Student: The target is a bacterial nucleotidyltransferase family protein, possibly one domain of it: MNLVTAVQALVDAGVDFVIIGGWSAILHGSSFNTNDLDLCFSRRTENLRRLARALAAFHPRLRDLPEDVPFVWDEVTLRNGTIFTLSTDCGAIDLLAEVSGLGGFEEVKASSILVRAFDRDVWTLDLPNLIRAKRAAGREKDLRVLPELEGLLEAEQEE

The starting minibinder is: NRERRRERWKKYRMNPQNMDMLKFQLKRAKEILKENPDLSPEERKKLEKVIKYLEEIIKELEEAMQ

Modelled complex:
Amino acid sequence: MNLVTAVQALVDAGVDFVIIGGWSAILHGSSFNTNDLDLCFSRRTENLRRLARALAAFHPRLRDLPEDVPFVWDEVTLRNGTIFTLSTDCGAIDLLAEVSGLGGFEEVKASSILVRAFDRDVWTLDLPNLIRAKRAAGREKDLRVLPELEGLLEAEQEE
Amino acid sequence: NRERRRERWKKYRMNPQNMDMLKFQLKRAKEILKENPDLSPEERKKLEKVIKYLEEIIKELEEAMQ
Repeated sequence: MNLVTAVQALVDAGVDFVIIGGWSAILHGSSFNTNDLDLCFSRRTENLRRLARALAAFHPRLRDLPEDVPFVWDEVTLRNGTIFTLSTDCGAIDLLAEVSGLGGFEEVKASSILVRAFDRDVWTLDLPNLIRAKRAAGREKDLRVLPELEGLLEAEQEE
Repeated sequence: NRERRRERWKKYRMNPQNMDMLKFQLKRAKEILKENPDLSPEERKKLEKVIKYLEEIIKELEEAMQ
């Protein structure tokens, strides 16, 4: 599994995306551990084309269906939905057009910071909005990480 | 076999997103076949197998939902 390769391919293809979820927490200094990559993506037509091309080499399939179920991976499929839970050659990648508590890509991007990671410049949620998104999602795993994230935020604000 | 396949599908039938996505995938595969009359014989045959398999899966899931 090599999520670094997937992120680099997305950046190099000019895909407009924001790293969210567990990797966003890690980028802010959380000790959270995840093997999944969660991304918010723009639904603009050219971005869907770039996204489809960038991940095609990693053979995306729907993770929640049996391995032998065919999956047509293209721009039209991406336009058809707002959430894609994928299995790829680089690992598990979740694509979201909207993020609970924040909204669509434009709102998510406006709540983002640019950081250096994966040997590239990447966008990820700022810490306040990462906390907001995890509260809104409300899953047990999301709520479990909140005390650490809130502590990280307090440490930043004491500067 | 069909009984083993039904058992595997039971956990997926209560998720309407999976059925909707499968139906969309079938429609999309048929559109690709229609929009690309110059596909190679091998590519056409592969896509026709995808279409047939998706039709079978959707039929089996619909039967399991009864």

Tutor: All structures and outcomes here are computed predictions, plausible but not confirmed by measurement.

Student: What does the binder substitution L22I do?

Tutor: L22, in the binder's second helix, rests against target L65. Predicted binding stays about the same. Isoleucine keeps that contact, so either hydrophobic shape seems adequate here, though binder Q25 loses its hydrogen bond to target T77. Leucine stays.

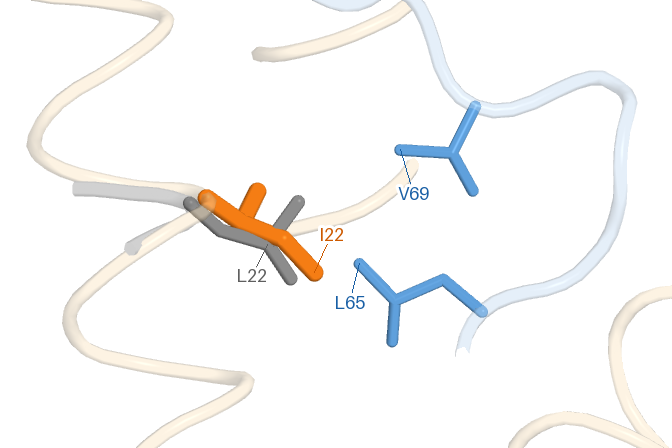
L22I beside target L65 and V69, with the old side chain gray, the new one orange and target residues blue. Each close-up shows one of several predicted models, with close polar atoms joined by dashes; only those that persist from model to model count as bonds in the text.

Student: And F24I, on the same helix?

Tutor: F24 lies against target V76, T77 and N80. The substitution is predicted to impair binding. No reliable pose emerges, but the shorter, branched side chain probably cannot cover this helical patch as the ring does. F24 is retained.

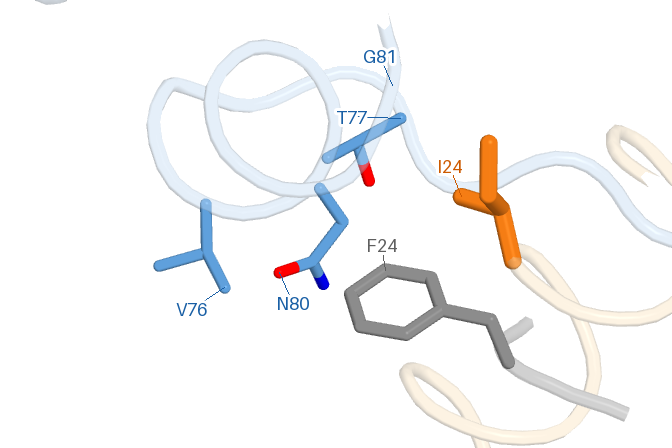
F24I with target V76, T77, N80 and G81.

Student: What about lengthening an amide with N18Q?

Tutor: N18, also in helix 2, touches target L65. The modelled interaction is essentially unchanged. Glutamine only grazes target D64 and L65, and binder R8 loses contact with target P66. The extra length seems to offer nothing, and is not kept.

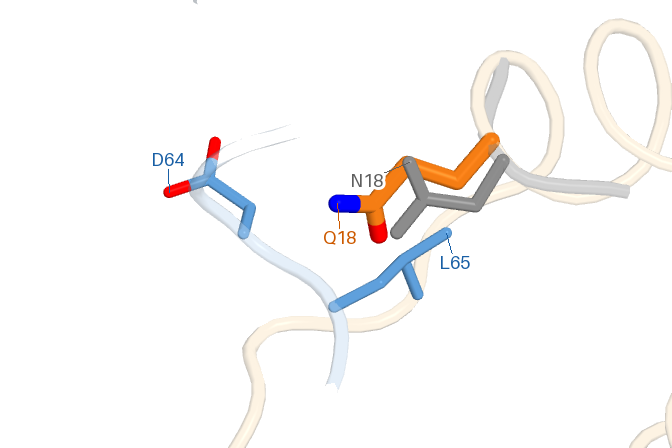
N18Q near target D64 and L65.

Student: How does V50I fare in the third helix?

Tutor: V50 sits against P70 in a target loop. The variant is predicted to bind worse and is dropped. Isoleucine still meets P70, and binder M21 gains contact with target L62, so the contacts don't explain the loss.

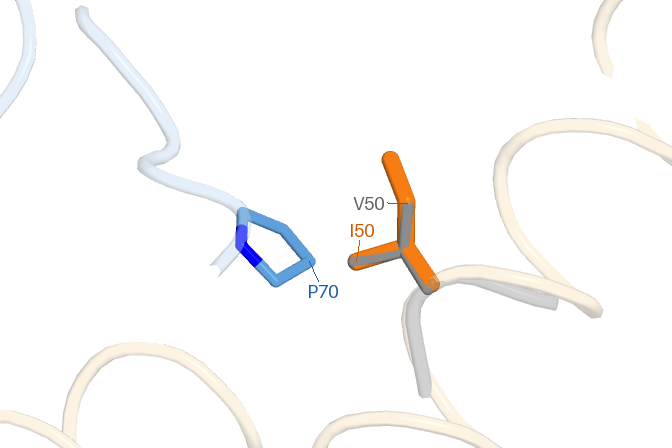
V50I beside target P70.

Student: What happens with F24M?

Tutor: This removes the ring spanning target V76, T77 and N80, and predicted binding holds about level. Methionine keeps only N80, while binder M21 picks up target L62. A long, flexible chain may suit this site better than isoleucine does. The starting sequence remains the best design so far.

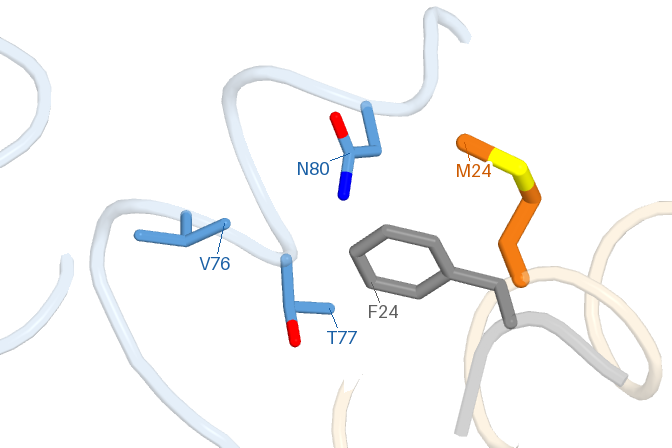
F24M with target V76, T77 and N80.

Student: And the pair M21N+V50D?

Tutor: M21, in helix 2, only brushes target L62, F71 and F84, while V50 touches P70. Together the substitutions are predicted to improve binding. N21 settles against L62, D50 keeps P70, and binder I32 reaches target V72, although Q25 loses its bond to target T77. The compact amide may fit better than methionine, but this step cannot separate the two changes. Both carry forward.

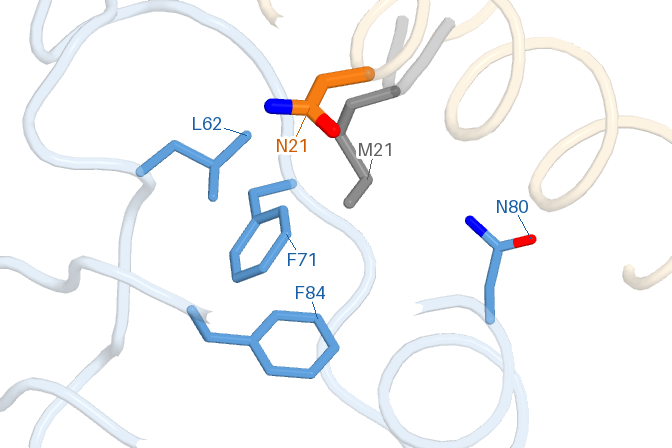
M21N among target L62, F71, N80 and F84.

Student: What does N18P do on that background?

Tutor: N18 leans on target L65. With proline, the modelled interaction gets weaker. The L65 contact becomes marginal, and proline, which lacks a backbone NH and restricts backbone angles, may distort this part of the helix. Asparagine stays.

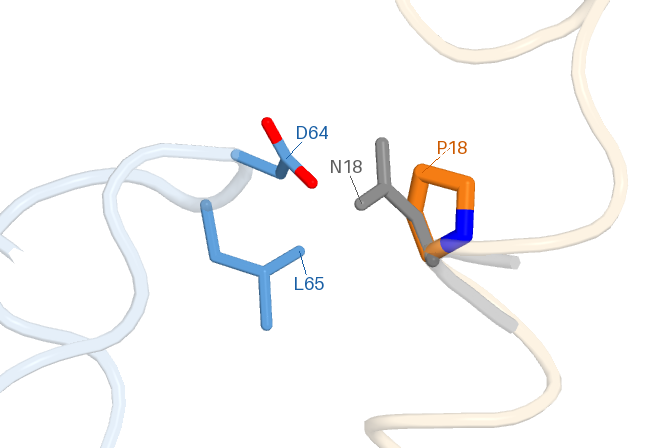
N18P near target D64 and L65.

Student: What about its neighbour, with Q17E?

Tutor: Q17 has no consistent contact with the target. The modelled interface improves. E17 rests on target I83, and new hydrogen bonds link binder N18 to target T85 and the R63 backbone, and binder N21 to the I83 backbone. Binder R8 loses its salt bridge to target D68, and R28 and I32 leave target V72. Glutamate forms no salt bridge itself, so it may help by seating the helix where both asparagines can bond. This becomes the best design so far.

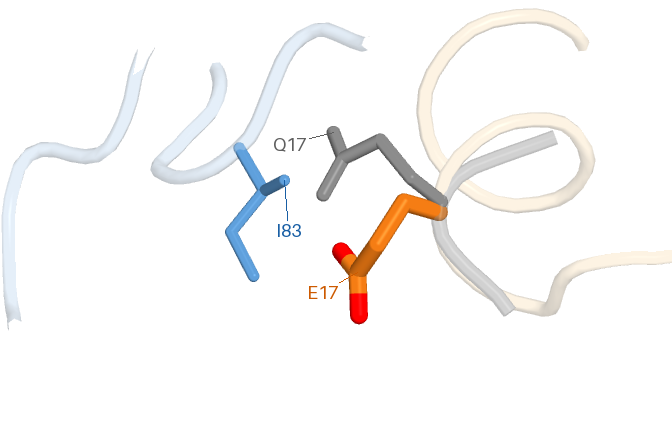
Q17E beside target I83, with the old binder laid onto the new pose.

Student: Suppose methionine returns, with N21M?

Tutor: N21 now touches target L62 and F84 and bonds to the I83 backbone. The reversal is predicted to impair binding. Methionine keeps only L62, E17 leaves target I83, and N18 loses its hydrogen bonds, although the earlier R8, R28 and I32 contacts return. This suggests that the N21 amide supports the surrounding polar network, and it stays.

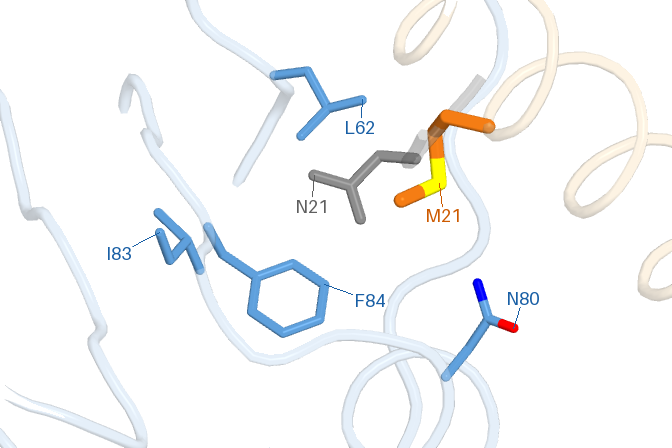
N21M among target L62, N80, I83 and F84.

Student: What comes of R13N+R28E?

Tutor: R13, in a binder loop, forms a salt bridge with target D64, close to the like-charged R63. R28, in helix 2, pairs with target D74, touches V76 and bonds to T77. The modelled interface deteriorates sharply, leaving no trustworthy pose. Removing both positive charges and placing an acid near D74 could explain it, but the blame cannot be divided here. Neither change is kept.

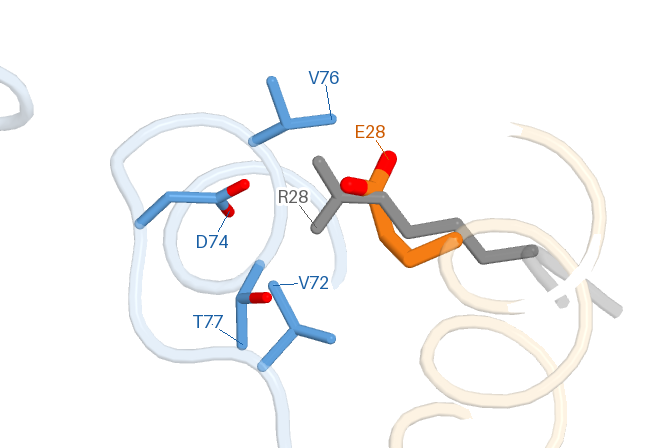
R28E with target V72, D74, V76 and T77.

Student: How does L22I behave in the present design?

Tutor: L22 now contacts both target L62 and L65. This time the variant is predicted to bind worse. Isoleucine merely skims L62, L65 and V69. Branching near the backbone was tolerated earlier, but the helix as now seated seems to need leucine's shape, so L22 remains.

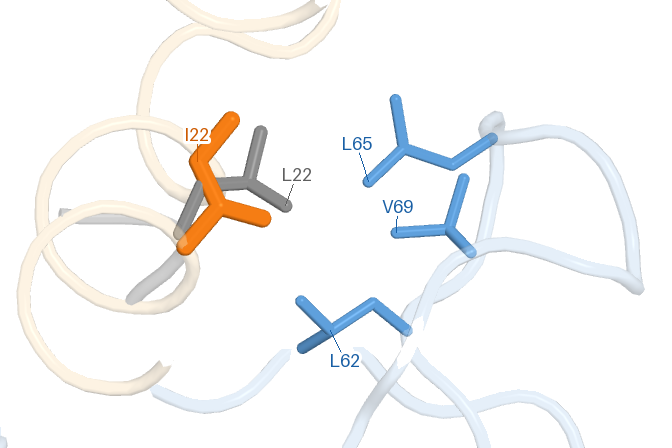
L22I near target L62, L65 and V69.

Student: And R13M by itself?

Tutor: R13 lies against target D64 and pairs with its charge. The modelled interaction gets much weaker. Methionine finds no lasting contact, and the E17 contact and N18 hydrogen bonds vanish, while R28 and I32 regain target V72. The salt bridge probably helps hold this end of the interface in place, despite target R63 nearby. Arginine is retained.

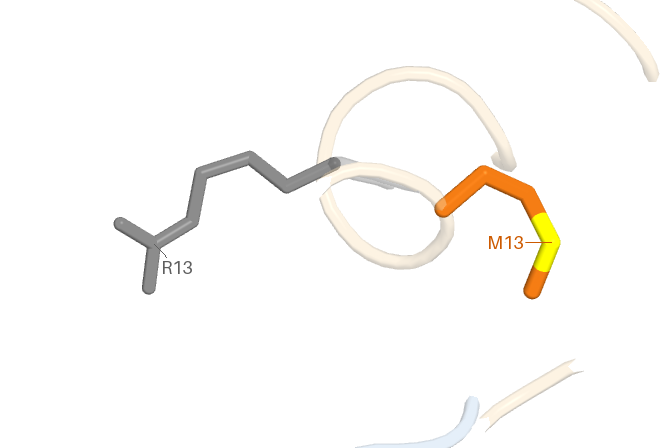
R13M, with the old binder laid onto the new pose and no target residue close enough to draw.

Student: What does an aromatic ring do, with N18F?

Tutor: N18 touches target L65 and bonds to T85 and the R63 backbone. Phenylalanine is predicted to impair binding severely. It still meets L65, but its side chain cannot form those bonds. Binder Y12 also loses target D64 and L65, and E17 loses I83. The site apparently favors an amide over hydrophobic bulk, and N18 stays.

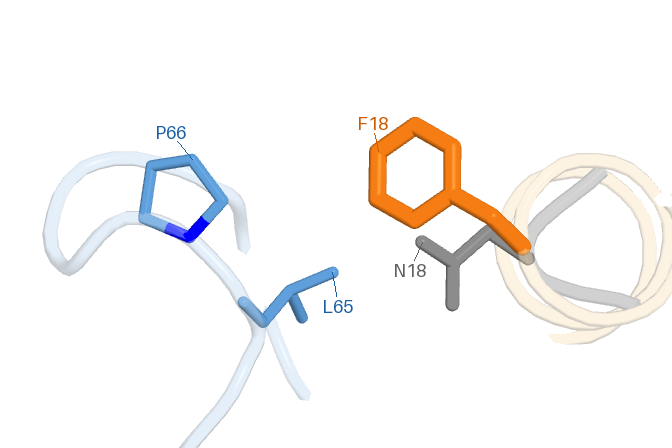
N18F beside target L65 and P66, with the old binder laid onto the new pose.

Student: What about D50I?

Tutor: D50 sits against target P70. The variant is predicted to bind far worse, with no dependable pose to inspect. Isoleucine has now lost to both valine and aspartate, so its greater bulk may fit poorly beside the proline. D50 is kept.

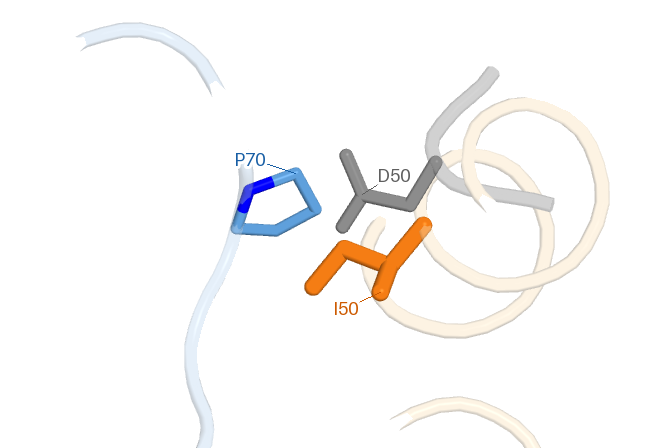
D50I beside target P70.

Student: How does Y53R+L61W turn out?

Tutor: Both sit in helix 3. Y53 bonds to target D68 and lies along D68, V69 and P70, while L61 hardly reaches target L65. The modelled interface deteriorates greatly. R53 forms a salt bridge with D68 and keeps P70, but W61 finds no stable partner. The binder shifts, taking E17 off target I83 and N18 off R63 and L65. The new charge pair apparently cannot offset that movement, which either substitution might cause. Both are discarded.

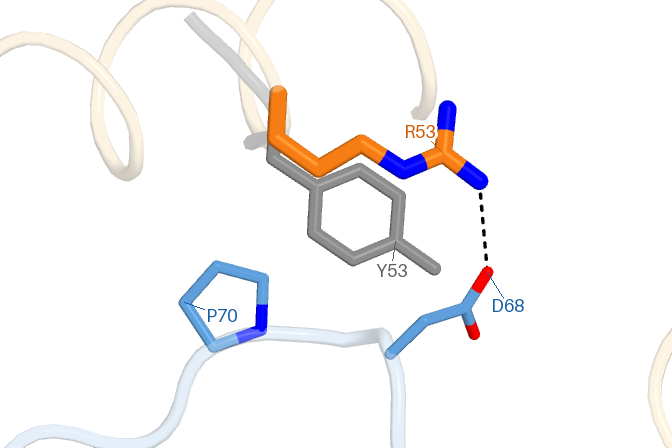
Y53R near target D68 and P70, with the old binder laid onto the new pose.

Student: And E17Y+L54R?

Tutor: E17 touches target I83, and L54, in helix 3, touches P70. Much weaker binding is predicted. Both new residues keep those contacts, but N21 loses its bond to the target I83 backbone and F24 loses T77. Arginine may be costly against a nonpolar loop, or tyrosine may displace helix 2. Neither is tested alone, and neither carries forward.

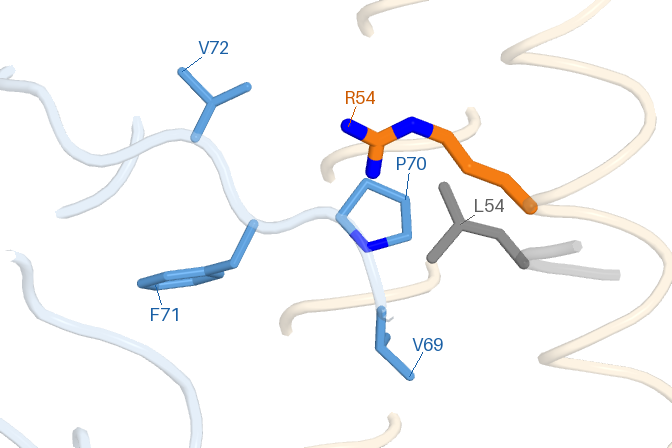
L54R with target V69, P70, F71 and V72.

Student: What does R28Y do?

Tutor: R28 has its salt bridge to target D74, its contact with V76 and its bond to T77. The modelled interaction gets stronger. Tyrosine spreads over V72, D74 and V76 and hydrogen-bonds to D74. Its ring probably covers the valines better while its hydroxyl still gives the acid a partner. The substitution is kept.

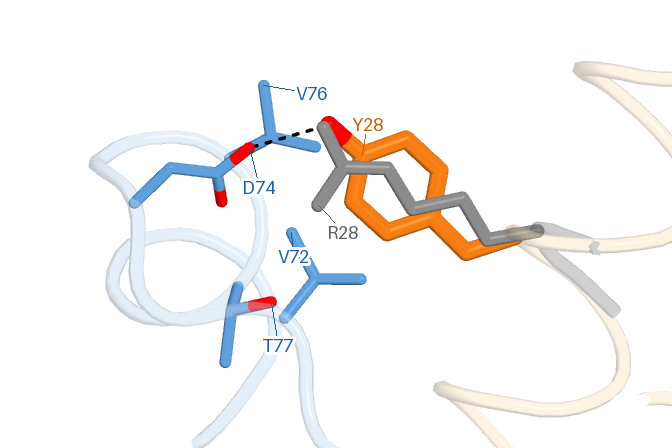
R28Y with target V72, D74, V76 and T77.

Student: Which design is best overall?

Tutor: It carries Q17E+M21N+R28Y+V50D, has a confidently modelled interface and is predicted to bind far better than the start: NRERRRERWKKYRMNPENMDNLKFQLKYAKEILKENPDLSPEERKKLEKDIKYLEEIIKELEEAMQ

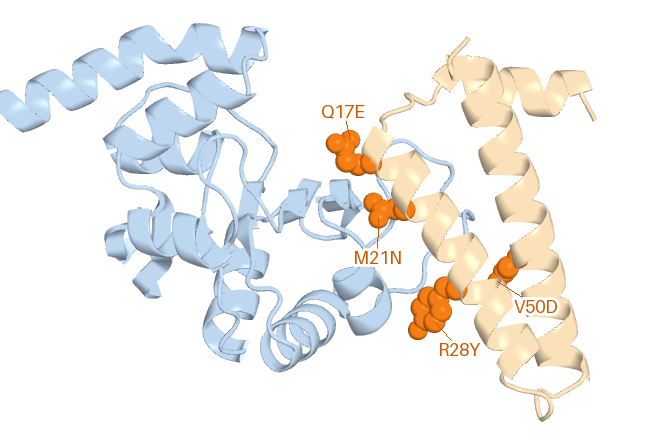
The final complex, with the target pale blue, the binder pale orange and side chains that differ from the start as orange spheres.

Student: So what does this target want from a binder?

Tutor: The predictions favor close packing along the target's L62 to V72 loop, joined to hydrogen bonds with the strand holding I83 and T85. Binder W9, Y12, L22, Q25, Y53, L54 and I57 line that loop, and R13 seems to need its positive charge for target D64. Toward the strand, they favor glutamate at binder position 17 and small amides at 18 and 21. Around target V76, they favor phenylalanine at 24, where methionine is tolerated in the starting design, and at 28 a tyrosine that both packs and bonds. A compact aspartate suits position 50.

They argue against isoleucine at 24 or 50, and at 22 once the polar network forms. They also disfavor proline or phenylalanine at 18, and methionine at 13 or 21. Y53R+L61W and E17Y+L54R are disfavored as pairs, and like several other setbacks they disturb the hydrogen bonds of N18 or N21.